A lone phenylalanine in a loop, beside helices rich in leucine and isoleucine, marks this site on an anti-sigma factor antagonist from Streptomycetaceae. The binder is a nanobody, numbered sequentially rather than by an antibody scheme. All structures and binding changes here are computed predictions, not measurements.

Target: MFSVEVRQEERGTVLVLRGELDFDSAVQLDEAGHRGPGAAASGPVVVDLAALTFCDSSGISALLRLYRDLSAQGRALRLAAVPPTVRRLFTLTGLDQIFTVHADVHEALAAAPAGPDTAPGAGAPAPQNRKESA

Starting nanobody: QVQLQESGGGLVQPGGSLRLSCAASGFTDDDLSMSWVRQAPGEGREWVSYILRIIDKTYYARSVKGRFTIARDNVKNTLYLLMDSLKSDDTAVYYCARNTLRVGRGILVSHWGQGTQVTVSS

Backbone model:
Amino acid sequence: MFSVEVRQEERGTVLVLRGELDFDSAVQLDEAGHRGPGAAASGPVVVDLAALTFCDSSGISALLRLYRDLSAQGRALRLAAVPPTVRRLFTLTGLDQIFTVHADVHEALAAAPAGPDTAPGAGAPAPQNRKESA
Amino acid sequence: QVQLQESGGGLVQPGGSLRLSCAASGFTDDDLSMSWVRQAPGEGREWVSYILRIIDKTYYARSVKGRFTIARDNVKNTLYLLMDSLKSDDTAVYYCARNTLRVGRGILVSHWGQGTQVTVSS
């Protein structure tokens, strides 16, 4: 069970995610990202992850598509209340160099614009081998 | 069916350049990224470079940063590694890899190519 709630705030747009962001639900985030911010809205888009209970590669890919689409519009994407297991995935994949993460939505809406230039860290960790193969 | 086929390796003198190619077919929703990994004789595998598929964000190991460039051609479904200023320490078999995420395990390679040999020798 997955949902995206769109809230228009004075300082930006908030997408509240609930449940599991995975292969089956990623399209709902894609759709909300296109409709939710709207043409009249300005300011950052904040994704509230406090109620997210699961995220996999498909979920990460959906967040990256949202980031890409908003960047094309000149809008920032900020993440709020990222669960610890998801935050670890961001560090391992280098996504912490892409996503601006805040403790909660209030901080994310209040933050000054992130600088356009980010010094990347050491990069992604080495891939781990799986036993199974085609 | 996922297939990865590397090419472009060979023998080159120090300071020389090579371009490796990896022909890839098939993408799934589990695919987060692609990478180049190398293995020198008698050593474990060392990641070299990594690219996030959706936004083409690139990352490099410190040992190759500034000398190597990873790039992707979406039309041809081909991953490249442009290697400049090659050193003897770069001698290795270079593998193309597709990566996925596993919660609790991090980045895992879902598919490996067969590898292409790069030898840097005077």
């Amino acid at each position: 069970m997955f949902s995206v709630e769109v809230r228009q705030e004075e300082r930006g747009t908030v997408l509240v995610l609930r449940g599991e962001l995975d292969f089956d639900s990623a399209v709902q985030l894609d759709e909300a990202g296109h409709r939710g911010p709207g043409a009249a809205a300005s300011g950052p888009v904040v994704v509230d992850l406090a109620a997210l209970t699961f995220c996999d590669s498909s979920g990460i890919s959906a967040l990256l598509r949202l980031y890409r689409d908003l960047s094309a519009q000149g809008r920032a994407l900020r993440l709020a209340a990222v669960p610890p297991t998801v935050r670890r995935l961001f560090t391992l994949t280098g996504l912490d160099q892409i996503f601006t993460v805040h403790a909660d939505v209030h901080e994310a809406l209040a933050a000054a614009p992130a600088g356009p230039d980010t010094a990347p860290g050491a990069g992604a960790p080495a891939p781990q081998n799986r036993k199974e193969s085609a | 069916q996922v297939q990865l086929q590397e090419s472009g390796g060979g023998l080159v003198q120090p300071g020389g350049s090579l371009r490796l190619s990896c022909a890839a077919s098939g993408f799934t929703d589990d695919d987060l990224s692609m990478s180049w990994v190398r293995q020198a004789p008698g050593e474990g595998r060392e990641w070299v470079s990594y690219i996030l598929r959706i936004i083409d964000k690139t990352y490099y190991a410190r040992s190759v940063k500034g000398r190597f460039t990873i790039a992707r051609d979406n039309v041809k479904n081909t991953l490249y590694l442009l290697m400049d200023s090659l050193k003897s320490d770069d001698t290795a078999v270079y593998y193309c890899a597709r990566n996925t995420l596993r919660v609790g395990r991090g980045i895992l390679v879902s598919h490996w190519g067969q590898g292409t040999q790069v030898t840097v020798s005077s």

Round 1 makes D31N in CDR1 and R102N in CDR3, where neither original residue holds a steady contact. On the target, it is a probable wash, so the starting design remains the current lead. The pose shifts, Asn102 grazes target Leu89, and the binder's Gly104 backbone hydrogen-bonds to target Arg88, with no evident benefit.

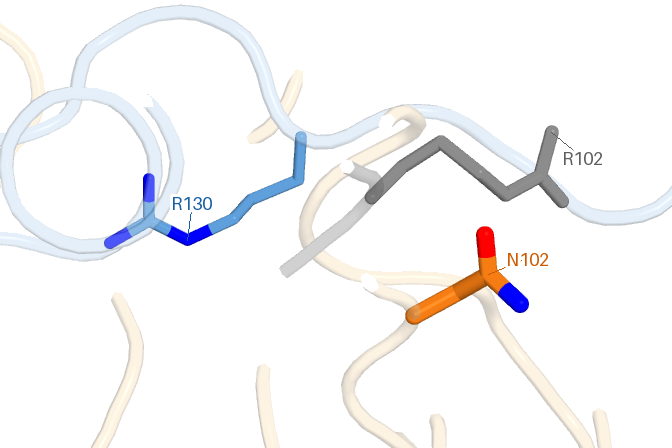
R102N near target Arg130, with the old side chain gray, the new one orange and the target blue. In every panel, a dashed line is a polar contact in that particular model; some don't hold up in repeat predictions, and the text doesn't count them.

Round 2 pairs R102K with Y59N in CDR2. Tyr59 hydrogen-bonds to the target's Gly94 backbone and rests against Gly94 and Gln97. Binding-wise, the variant is predicted to be badly impaired and is dropped. No reliable pose emerges. Since position 102 has already tolerated a change, the likelier cause is losing the tyrosine's reach and ring.

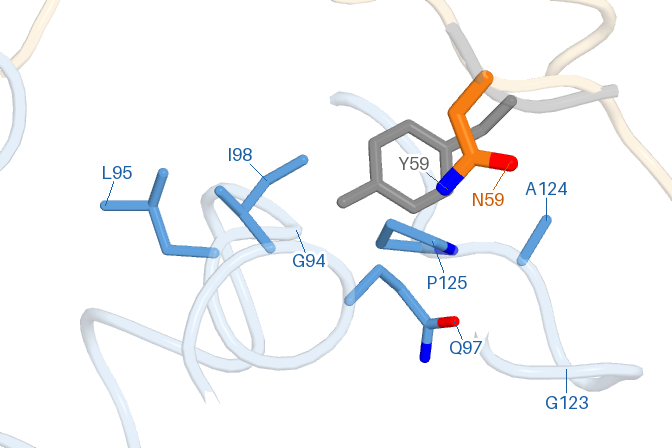
Y59N with target Gly94, Leu95, Gln97 and Ile98.

Round 3 tries D30S, at a CDR1 aspartate with no consistent partner. Engineered into the current lead, it is predicted to preserve binding, and it is not kept. In a shifted pose, Ser30 only brushes target Ser57 and Ser58, apparently too lightly to matter.

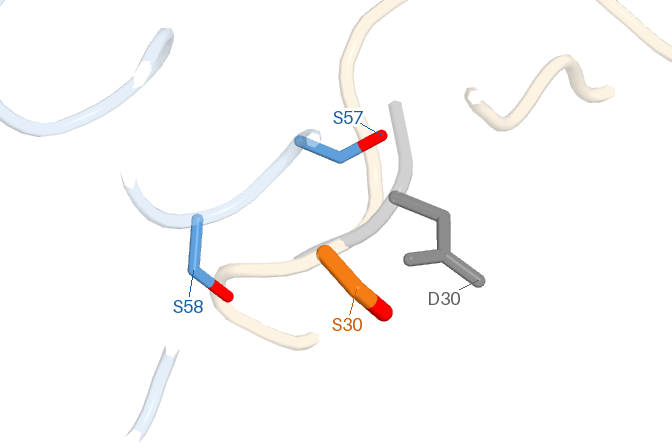
D30S with target Ser57 and Ser58.

Round 4 makes I55W in CDR2, where isoleucine nestles against the target's helical Leu64, Tyr67 and Ile98. The result is a probable large impairment, so Ile55 stays. The variant cannot be placed confidently; the indole may be too bulky for this hydrophobic patch.

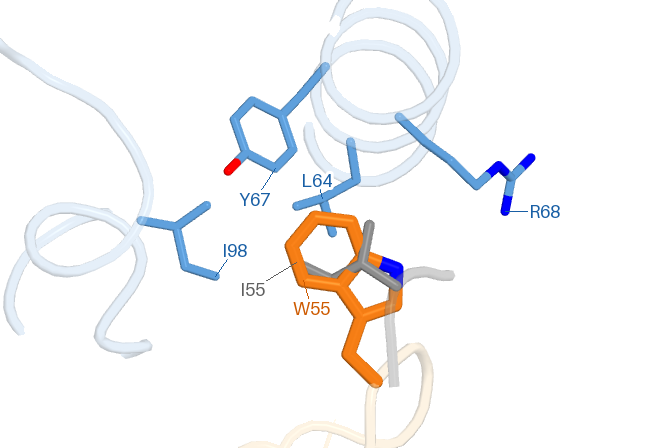
I55W with target Leu64, Tyr67, Arg68 and Ile98.

Round 5 combines M34L in CDR1 with I107L in CDR3. Met34 has no steady contact, while Ile107 lies against target Leu92 and Thr93. Predicted binding is improved, and this becomes the current lead. Leu107 meets the target's tail, touching Pro127 and pairing backbones with Gln128. Binder Asp29 gains contact with target Ser58 and Ser61, including a backbone hydrogen bond to the latter. Leu34 stays off the interface but could act indirectly, so neither change earns sole credit.

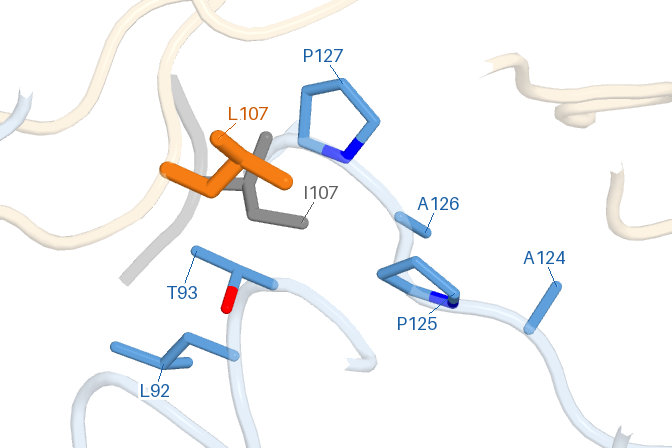
I107L with target Leu92, Thr93 and Ala124 through Pro127.

Round 6 makes Y59Q and, in CDR3, N99M. Tyr59 still bonds to target Gly94 and touches Gln97, Ala124 and Pro125, while Asn99 touches target Pro127. The pair is expected to loosen binding sharply and is discarded. The pose shifts, Gln59 merely skims target Thr93, Gly94 and Gln97, Met99 grazes target Ser57, and binder Asp29 loses its contacts. As in round 2, the missing tyrosine is a plausible cause.

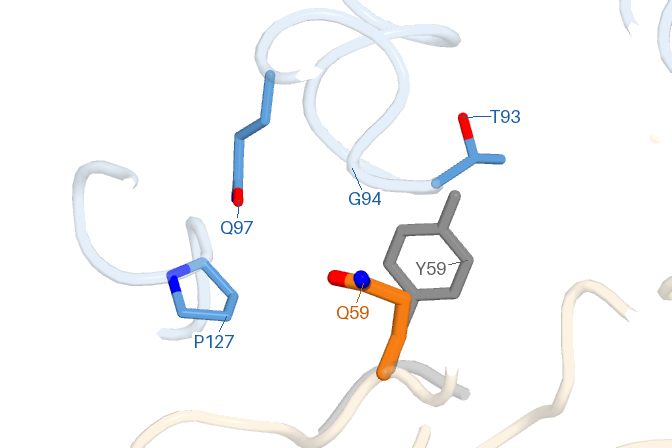
Y59Q near target Thr93, Gly94 and Gln97, with the old binder laid onto the new pose.

Round 7 brings R53P in CDR2 and L101V in CDR3. Arg53 has no stable partner; Leu101 makes a backbone hydrogen bond to target Ser57 and touches Ser57, Leu89 and Thr93. This is a probable improvement, and both changes carry forward. In a shifted pose, Val101 adds a backbone-to-backbone bond with Ser57, binder Val103 forms another with target Cys55, and binder Arg102 settles against target Phe54 and Asp56, though Asp29's contacts disappear. The smaller valine may let CDR3 lie closer along the target loop, but the proline could also contribute.

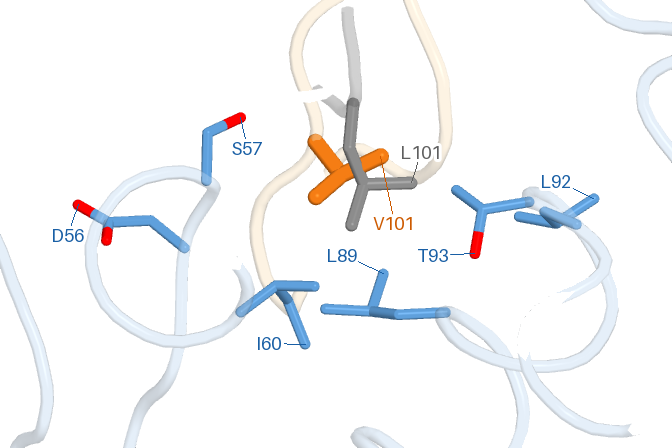
L101V with target Asp56, Ser57, Ile60, Leu89 and Thr93.

Round 8 tests L32M and N99T. Leu32 in CDR1 rests on target Ile60, and Asn99 now lacks a steady contact. Modelled binding is severely impaired, and the lead stands. Without a trustworthy pose, contacts cannot say which change is responsible.

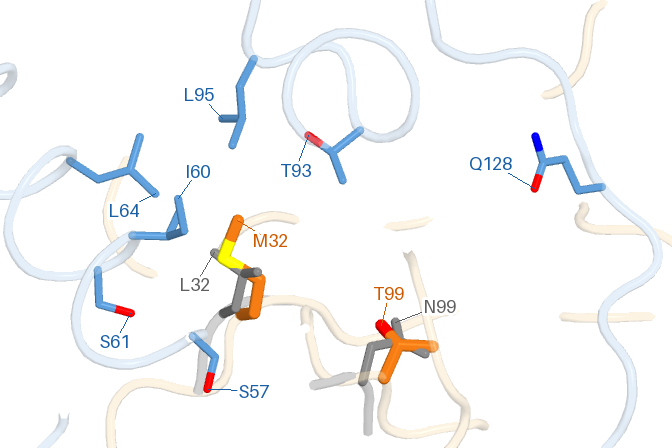
L32M and N99T with target Ser57, Ile60, Leu64 and Thr93.

Round 9 makes D30I and, in CDR3, T100V. Asp30 now has a backbone hydrogen bond to target Ser61, and Thr100 brushes target Ser57. Built into the current lead, they are predicted to loosen binding greatly and are dropped. The pose shifts, Ile30 disengages, Val100 still brushes Ser57, and binder Val103 loses target Thr85. Greasy side chains may be poorly suited beside these serines.

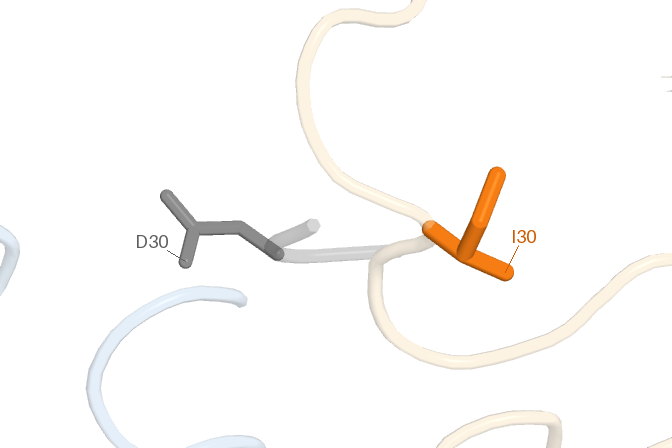
D30I, with the old binder laid onto the new pose and no target residue close enough to draw.

Round 10 combines I55V, V101R and V103Y. Ile55 occupies its hydrophobic patch, while Val101 and Val103 pair backbones with target Ser57 and Cys55 and both touch Leu89. On the target, it is a probable major impairment, and none is kept. In a different pose, Val55 retains its partners, but both backbone pairings vanish, Tyr103 has no steady contact, and Arg101 sits near the like-charged target Arg65. The larger CDR3 side chains probably cannot fit along the loop.

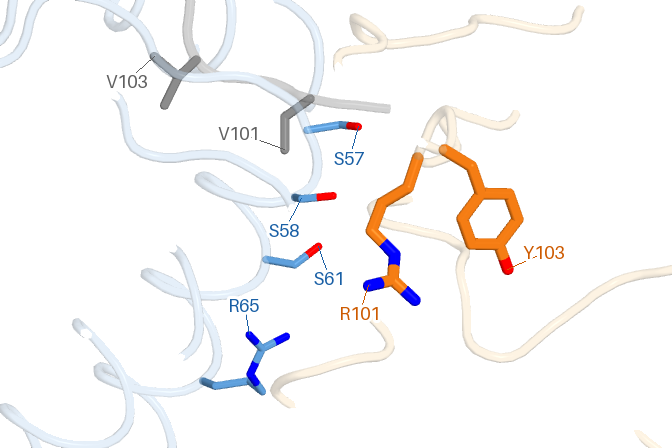
V101R and V103Y near target Ser57, Ser58, Ser61 and Arg65, with the old binder laid onto the new pose.

Round 11 joins D30I with V101N, replacing residues that hydrogen-bond to target Ser61 and Ser57, respectively. Binding-wise, the variant is computed to be far weaker and is set aside. Its pose is uncertain. Asparagine may suit target Leu89 poorly, but D30I, shared with round 9, is also suspect.

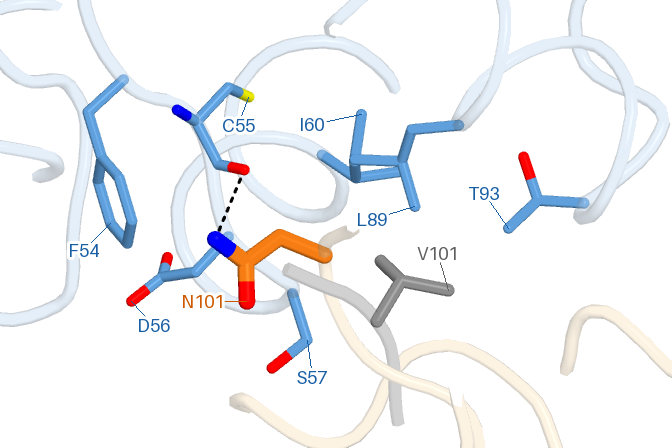
V101N with target Phe54 through Ser57, Ile60 and Leu89.

Round 12 makes L52I in CDR2, plus T100S and L108Y in CDR3. Leu52 grazes target Leu95, Thr100 grazes target Ser57, and Leu108 has no regular partner. Together they are predicted to tighten binding, giving a new lead. The pose shifts and Ile52 packs properly against Leu95, while Ser100 and Tyr108 only skim target Ser57 and Asn129. Better hydrophobic fit at position 52 is a reasonable guess, though it is not isolated.

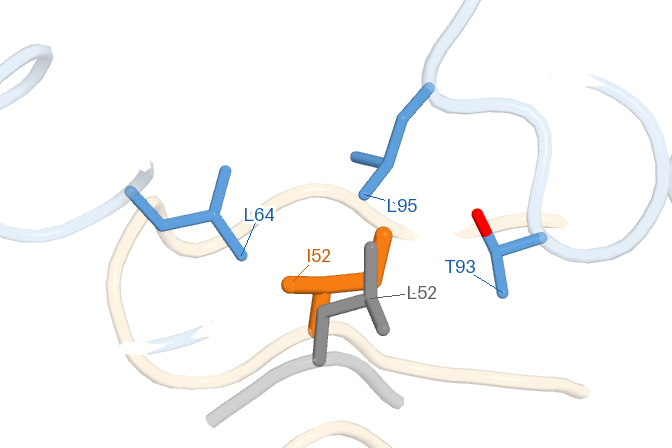
L52I with target Leu64, Thr93 and Leu95.

Round 13 tries R102W, replacing the arginine lying against target Phe54 and Asp56. It is a probable large impairment, so Arg102 stays. Tryptophan keeps Phe54 but loses Asp56. Although this position tolerated asparagine before it engaged the loop, it now seems to favor a flexible, positive side chain beside the aspartate.

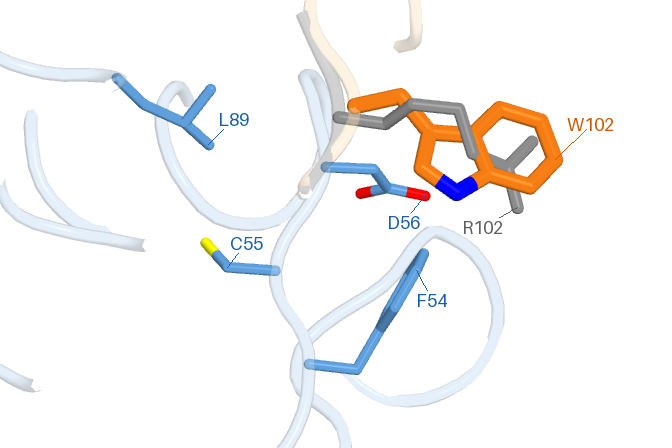
R102W with target Phe54, Cys55, Asp56 and Leu89.

Round 14 makes L32Q with Y50H and I54D in CDR2. Leu32 touches target Ile60, Tyr50 touches target Pro125, and Ile54 lies across target Ser61, Leu64, Arg65 and Arg68. Predicted binding is heavily impaired, and the lead is unchanged. No dependable pose results. Polar replacements probably sacrifice packing along the helix, even with arginines near the new aspartate.

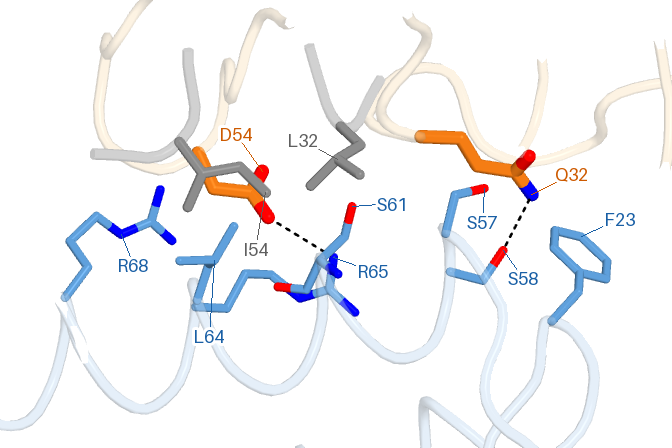
I54D and L32Q with target Ser61, Leu64, Arg65 and Arg68.

Round 15 makes S33L, at a CDR1 serine with no steady contact. Engineered into the current lead, it is predicted to tighten binding and is kept. Leu33 reaches target Thr93, and binder Tyr50 and Tyr59 gain packing on target Thr93 and Gly94, respectively. The leucine likely fills space that serine left open.

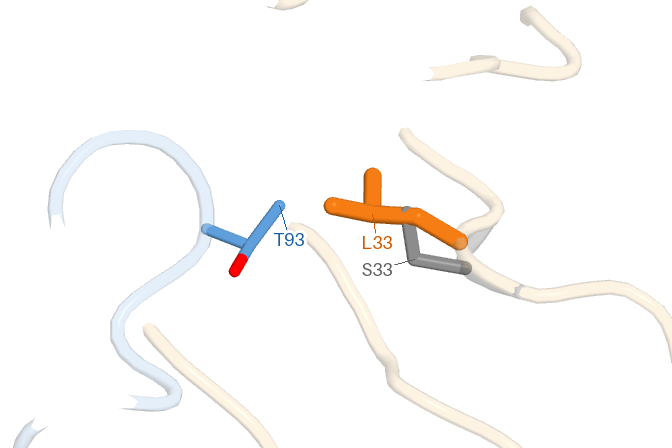
S33L with target Thr93.

The best design carries S33L, M34L, L52I, R53P, T100S, L101V, I107L and L108Y. It is predicted to bind far better than the start, with a confidently modelled interface.

Final nanobody: QVQLQESGGGLVQPGGSLRLSCAASGFTDDDLLLSWVRQAPGEGREWVSYIIPIIDKTYYARSVKGRFTIARDNVKNTLYLLMDSLKSDDTAVYYCARNSVRVGRGLYVSHWGQGTQVTVSS

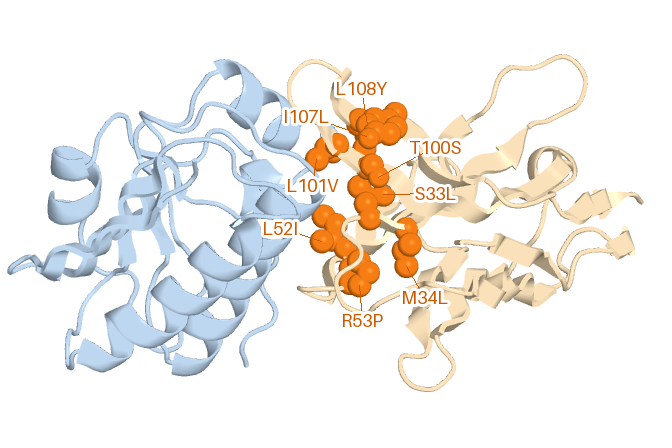
The final complex, with the target pale blue, the binder pale orange and side chains that differ from the start as orange spheres.

For this target, the predictions favor medium-sized aliphatic side chains against the helices. Naming the binder first, that means Leu32 on Ile60, Leu33 on Thr93, Ile52 on Leu95, Ile54 and Ile55 around Leu64, and Leu107, which ends up on Leu92. Binder tyrosines 50 and 59 supply hydrogen bonds to the target's Thr93 and Gly94 backbones, and binder Asp30 forms a salt bridge with target Arg65.

Along the target's Phe54 loop, they favor compact valines at binder positions 101 and 103, pairing backbones with the target, and arginine between them. They argue against tryptophan at binder position 55 or 102. More tentatively, since these changes came in combinations, they disfavor shortening Tyr59, enlarging those valines, making position 30 hydrophobic, or making 32, 54 or 101 polar.